# Editing a minibinder against a Streptomyces ANTAR domain-containing protein

The starting design is a helical minibinder of 91 residues that lies against an ANTAR domain-containing protein from Streptomyces.

Target sequence: MTTSRDLQPVSDDTVEGLREEIAQLRQAIGSHAVVDQAIGFLTAVYRLPPAAGLEVLREVSQHTDIRLLTVADTVITWALGVPTPQAVDA

Starting binder: SDEFDKMIEELAEILKKNPKEAIILIRVHIYLFIRLMEKKGKKFTKKEKEFFEKAIKNPEDLEGIKDEAEKVPDIGKALLEFILAYLRSMQ

Folding the sequences together gives this model.
Amino acid sequence: MTTSRDLQPVSDDTVEGLREEIAQLRQAIGSHAVVDQAIGFLTAVYRLPPAAGLEVLREVSQHTDIRLLTVADTVITWALGVPTPQAVDA
Amino acid sequence: SDEFDKMIEELAEILKKNPKEAIILIRVHIYLFIRLMEKKGKKFTKKEKEFFEKAIKNPEDLEGIKDEAEKVPDIGKALLEFILAYLRSMQ
């Protein structure tokens, strides 16, 4: 690697900028995982196509101006406290 | 009716404990209910669509939801039972 760009000094500001970009990418990846988990939960429980599960979450998000991640997180958080399907509290 | 009164009281208690979460989940389940019924071939009437619209816009207005559900009692009962089945299991 012998280009003139290899000779440019790397500043502390550049390193901090890269760290911030990595943190934002990791956060975005985590956000997608929660949405995918909520879709998987809804499609498994209600036997919906994944596209229909996503549409439900999007419609709520758009109607309420609540972030899609928040809608998905609410579904998953509530679901994690749910007993197994054979638990009957009618 | 007495059945609607009991379901609305149960929803009111859940909303009191978890207002923001319950509002989101009520809306999620209204959209789920609509899609599931349409998948089974249901075509909703104008009155049934009006009920859904009111419930989606203001899920916290439980008196208004009850009044509209009584105008479409079969669908109103089915929706409220669907919502409560999910929300109740978290108490």

Binder helix 2 supplies most of the interface, laying hydrophobic side chains along target V56, V60, V71 and V75. Helix 5 meets the target's aromatic F41, Y46 and W78. All structures and binding changes here come from computation, and none has been checked by experiment.

Each mutant is compared with the reference, the best design so far. Edited positions always belong to the binder.

## Y to F at position 86, R to P at position 88

Problem: What follows from removing a hydroxyl and adding proline in helix 5?

Solution: The pair is predicted to weaken binding. Binder Y86 touches target F41 and W78 and hydrogen-bonds to the V75 backbone, whereas the mutant has no reliable placement. The missing hydroxyl or a proline-distorted helix could be responsible.

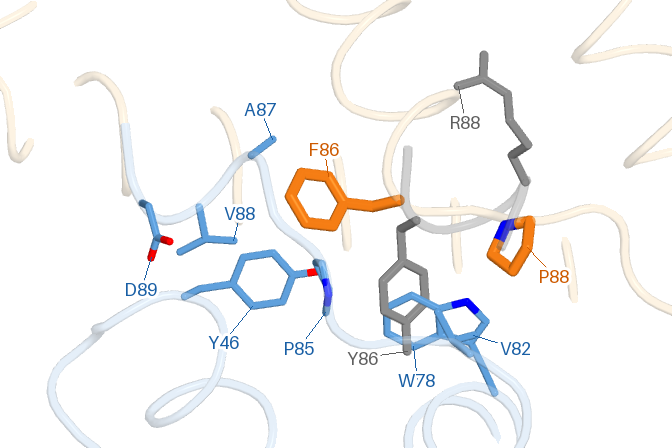
Edits at positions 86 and 88 near target Y46 and W78, with old side chains gray, new ones orange and target residues blue. In every panel, a dashed line is a polar contact in that particular model; the text goes by what most predictions agree on, which may be fewer bonds.

## F to S at position 82, S to T at position 89

Problem: How do these small polar replacements suit helix 5?

Solution: They are predicted to weaken binding, and the pose becomes uncertain. Binder F82 rests against target Y46 while binder S89 only grazes the target, so losing the ring is the likelier cause.

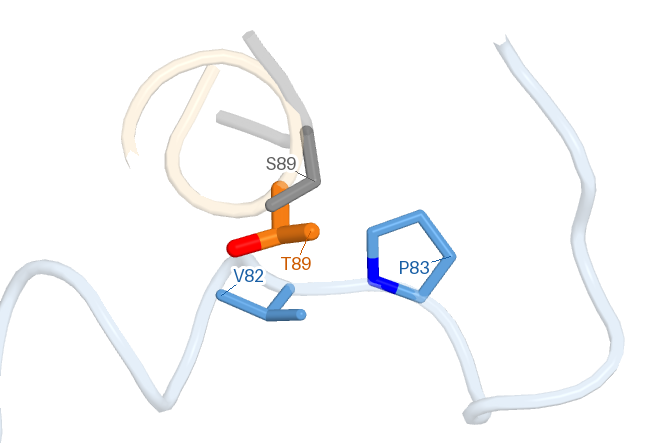
S to T at position 89, overlaid on the reference pose near target V82 and P83.

## N to M at position 18, M to L at position 90

Problem: What happens when a loop and helix 5 change together?

Solution: Weaker binding is predicted. In the reference, binder M90 lies against target W78, which binder N18 just brushes. The mutant cannot be placed confidently, and neither edit can be singled out.

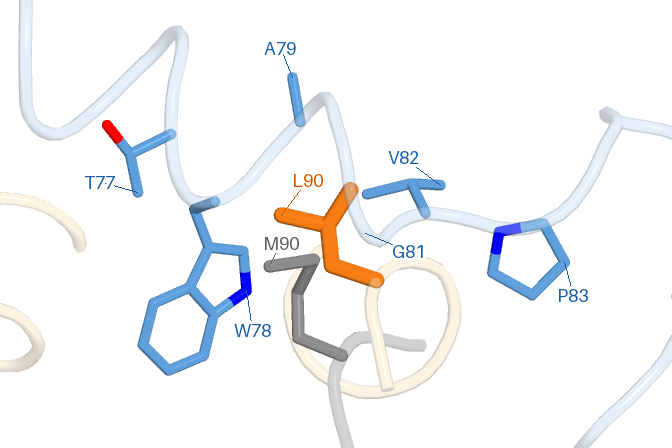
M to L at position 90, overlaid on the reference pose near target W78.

## M to W at position 90

Problem: Does a large ring suit the end of helix 5?

Solution: Predicted binding is about the same, so the reference stays. Tryptophan meets target W78 as methionine does, while nearby contacts rearrange without evident benefit.

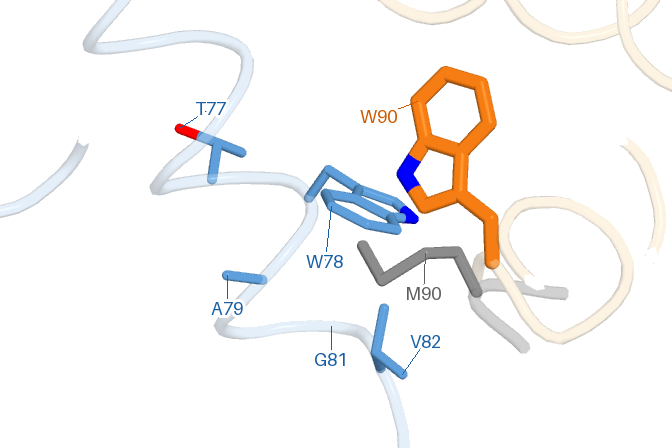
M to W at position 90, near target W78 and V82.

## L to H at position 87

Problem: What does a polar ring do here in helix 5?

Solution: This edit is predicted to weaken binding. Binder L87 leans on target W78, and the histidine mutant finds no dependable pose. That indole ring probably prefers a nonpolar neighbor here.

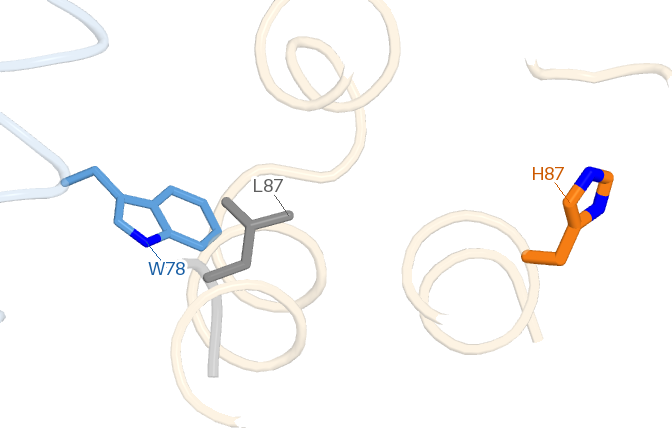
L to H at position 87, overlaid on the reference pose beside target W78.

## I to Q at position 24, M to I at position 90

Problem: How does an amide in helix 2 combine with branching in helix 5?

Solution: Binding is predicted to weaken, with no clear pose. Binder I24 sits against target I66, V71 and T74, a largely nonpolar patch that glutamine may suit poorly. Replacing binder M90 beside target W78 could also contribute.

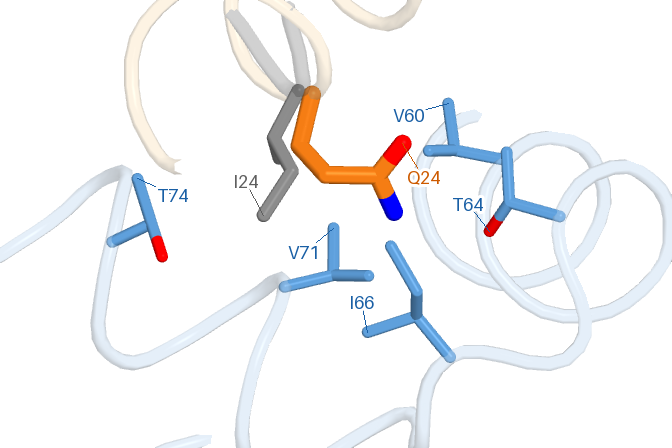
I to Q at position 24, overlaid on the reference pose near target I66, V71 and T74.

## D to E at position 5

Problem: Does a longer acidic side chain in helix 1 matter?

Solution: Predicted binding holds level, and the edit is not kept. Neither residue steadily contacts the target, although the binder's L87 backbone gains a hydrogen bond to target W78.

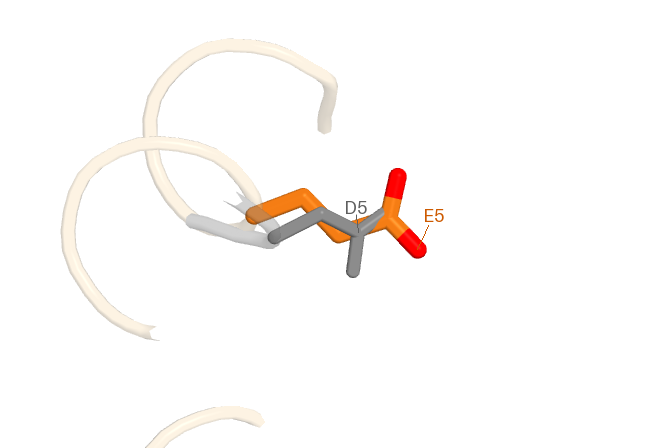
D to E at position 5, with no target residue close enough to draw.

## Y to L at position 31, F to L at position 52

Problem: What if leucines replace rings in helices 2 and 3?

Solution: The pair is predicted to strengthen binding and becomes the reference. Binder L31 retains tyrosine's contacts with target V56 and E59 but loses V60, while position 52 has no steady target contact. Elsewhere, binder H29 gains target W78, and binder Y86 shifts from target F41 and V75 toward Y46. Similar shifts accompany tryptophan at position 90, so they do not explain the gain, and neither edit earns sole credit.

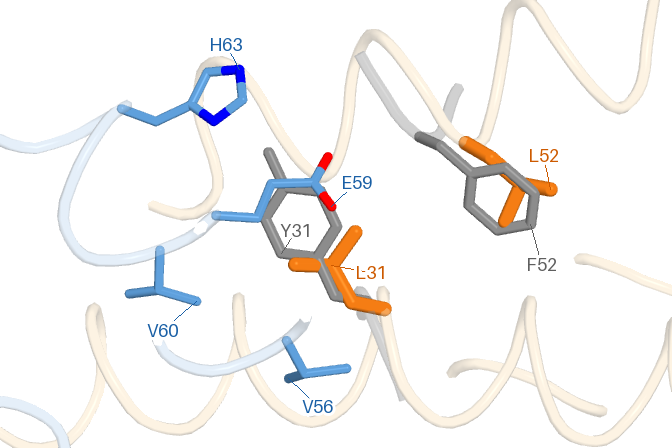
Leucine edits at positions 31 and 52, with target V56, E59, V60 and H63.

## L to V at position 32

Problem: How does a shorter hydrophobic side chain fare in helix 2?

Solution: Valine is predicted to strengthen binding and is carried forward. It keeps leucine's contacts with target Y46 and V56 and adds target L48. Its compact shape may let the helix settle better against this nonpolar patch.

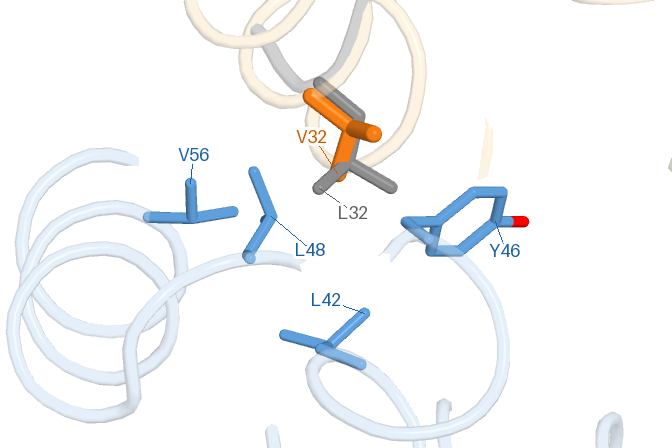
L to V at position 32, among target L42, Y46, L48 and V56.

## H to L at position 29

Problem: What comes of making this helix 2 position nonpolar?

Solution: The edit is predicted to weaken binding greatly. Binder H29 hydrogen-bonds to target Y46 and touches W78, whereas leucine cannot form that bond and only skims Y46. Binder V32 and L36 also lose contacts, suggesting that histidine helps seat the helix.

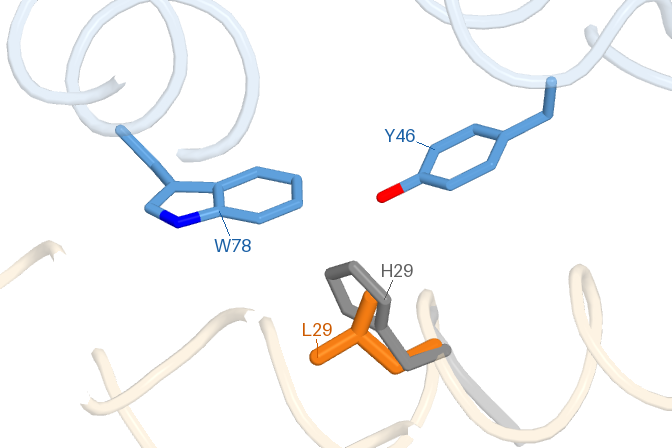
H to L at position 29, beside target Y46 and W78.

## I to R at position 24, F to A at position 82

Problem: How do a charge in helix 2 and alanine in helix 5 combine?

Solution: Much weaker binding is predicted, and no trustworthy pose emerges. Arginine replaces a hydrophobic partner of target I66 and V71, while alanine removes a ring beside target Y46. Either could be costly.

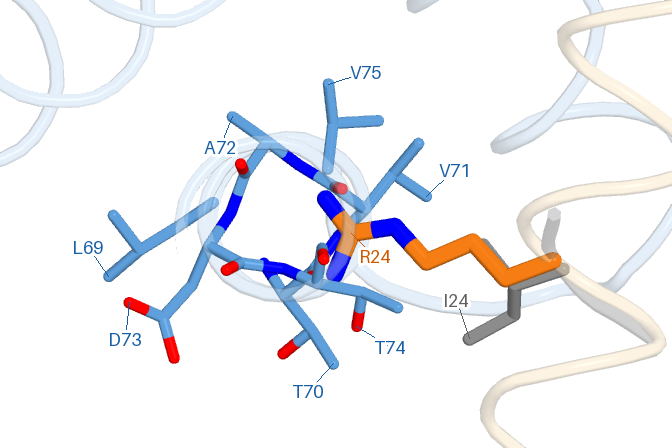
I to R at position 24, overlaid on the reference pose near target V71 and T74.

## Y to N at position 86

Problem: What does a small amide do in place of this helix 5 ring?

Solution: It is predicted to strengthen binding, giving a new reference. Tyrosine's packing against target Y46 and W78 gives way to hydrogen bonds. Asparagine bonds to target Y46 and the target's Q86 backbone, and its own backbone bonds to target W78. The smaller residue probably fits these polar groups better.

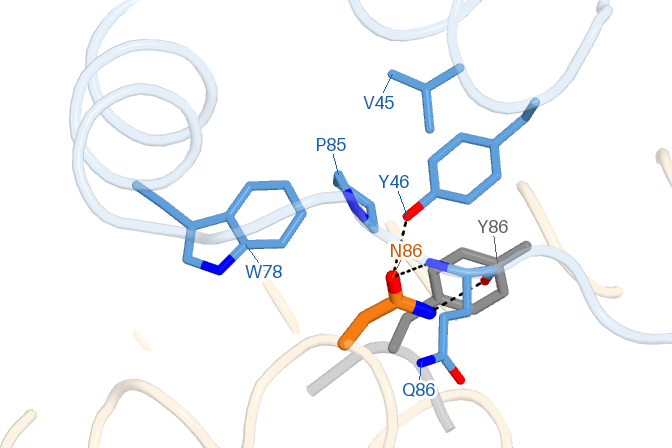
Y to N at position 86, near target Y46, W78 and Q86.

## F to L at position 4, I to L at position 75

Problem: Do hydrophobic swaps in helices 1 and 5 matter?

Solution: Predicted binding is essentially unchanged, and the reference stands. Neither position steadily touches the target before or after.

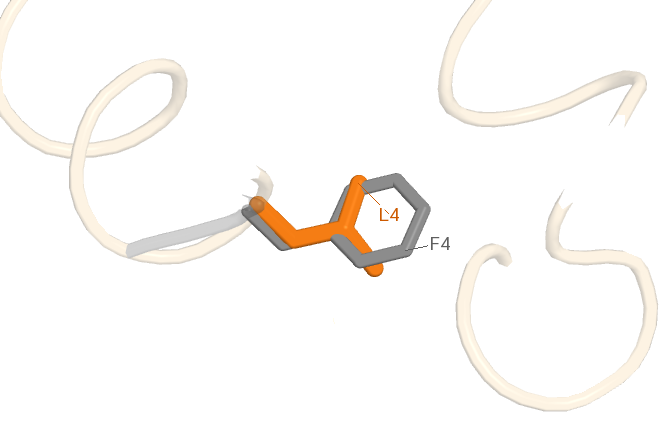
F to L at position 4, with no target residue nearby.

## L to V at position 25

Problem: What does shortening this helix 2 leucine do?

Solution: It is predicted to weaken binding. Leucine spans target T74, V75 and W78, but valine reaches only W78. Unlike position 32, this site appears to need the extra length.

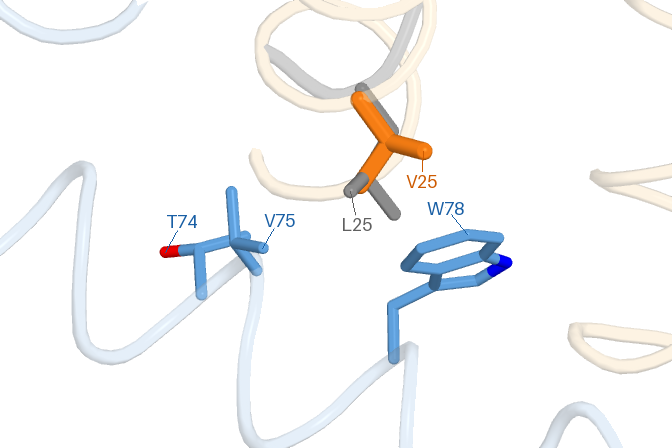
L to V at position 25, beside target T74, V75 and W78.

## L to I at position 25, N to Y at position 86

Problem: How does leucine's isomer fare alongside a restored tyrosine?

Solution: Together they are predicted to weaken binding sharply. Isoleucine keeps leucine's target partners, but tyrosine gives up asparagine's hydrogen bonds and touches only target F41. The earlier single edit at position 86 implicates this reversal, though isoleucine's branching may add to the cost.

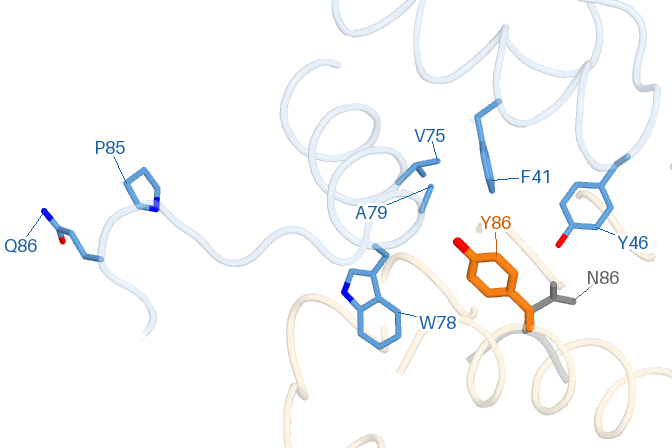
N to Y at position 86, near target F41, Y46 and W78.

## F to L at position 4, E to K at position 13

Problem: What do a smaller side chain and a charge reversal in helix 1 do?

Solution: They leave predicted binding about the same and are not kept. Both positions remain without steady target contacts.

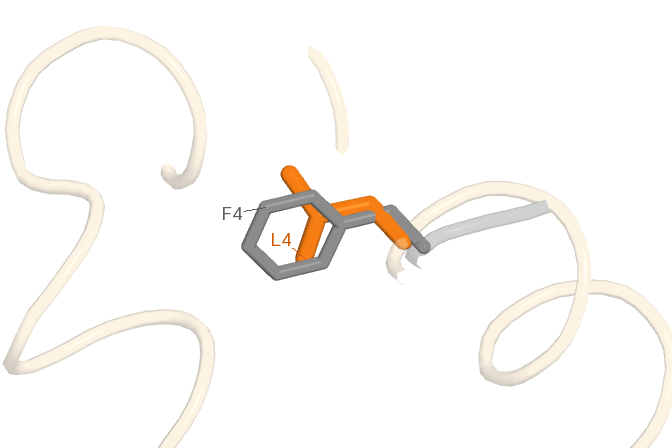
F to L at position 4, with no target residue in drawing range.

## R to L at position 35

Problem: What if leucine replaces this charge in helix 2?

Solution: The swap is predicted to weaken binding. Arginine's salt bridges with target E55 and E59 disappear, and binder L87 loses target W78. The new leucine's contact with target L48 apparently cannot compensate.

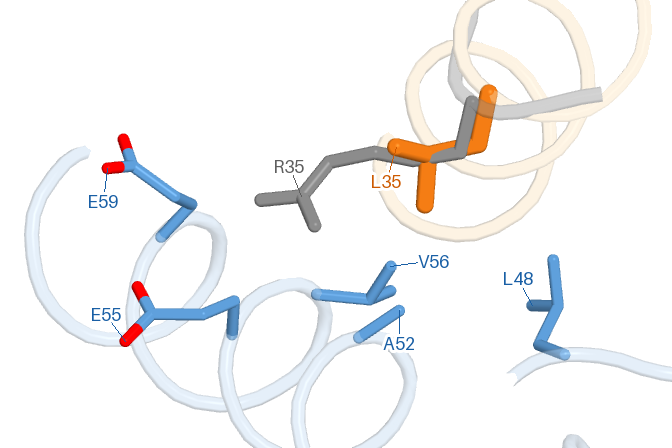
R to L at position 35, near target L48, E55 and E59.

## The resulting design and what the target wants

The best design carries Y to L at position 31, L to V at position 32, F to L at position 52 and Y to N at position 86. It is predicted to bind far more strongly than the start, with a confidently modelled interface.

Final binder: SDEFDKMIEELAEILKKNPKEAIILIRVHILVFIRLMEKKGKKFTKKEKEFLEKAIKNPEDLEGIKDEAEKVPDIGKALLEFILANLRSMQ

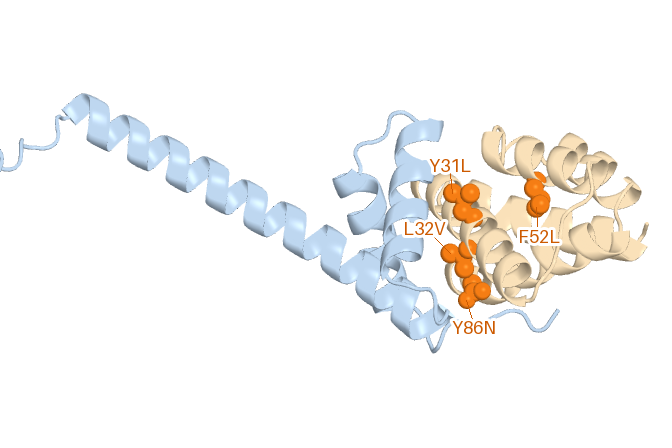
The final complex, with the target pale blue, the binder pale orange and the changed side chains as orange spheres.

The predictions favor a hydrophobic face on binder helix 2, sized to each site: I24 for target I66 and V71, L25 for target T74, V75 and W78, and compact V32 for target Y46, L48 and V56. Binder L31 is supported only together with L52. On helix 5, they favor nonpolar F82 and L87 against target Y46 and W78, respectively.

They also favor specific polar partners: binder H29 and N86 hydrogen-bonding to target Y46, and binder R35 pairing with target E55 and E59. They argue against making these binder residues hydrophobic, shortening position 25 or placing histidine at 87. Polar residues at 24, small ones at 82 and proline at 88 also look unfavorable, though that evidence comes only from paired edits.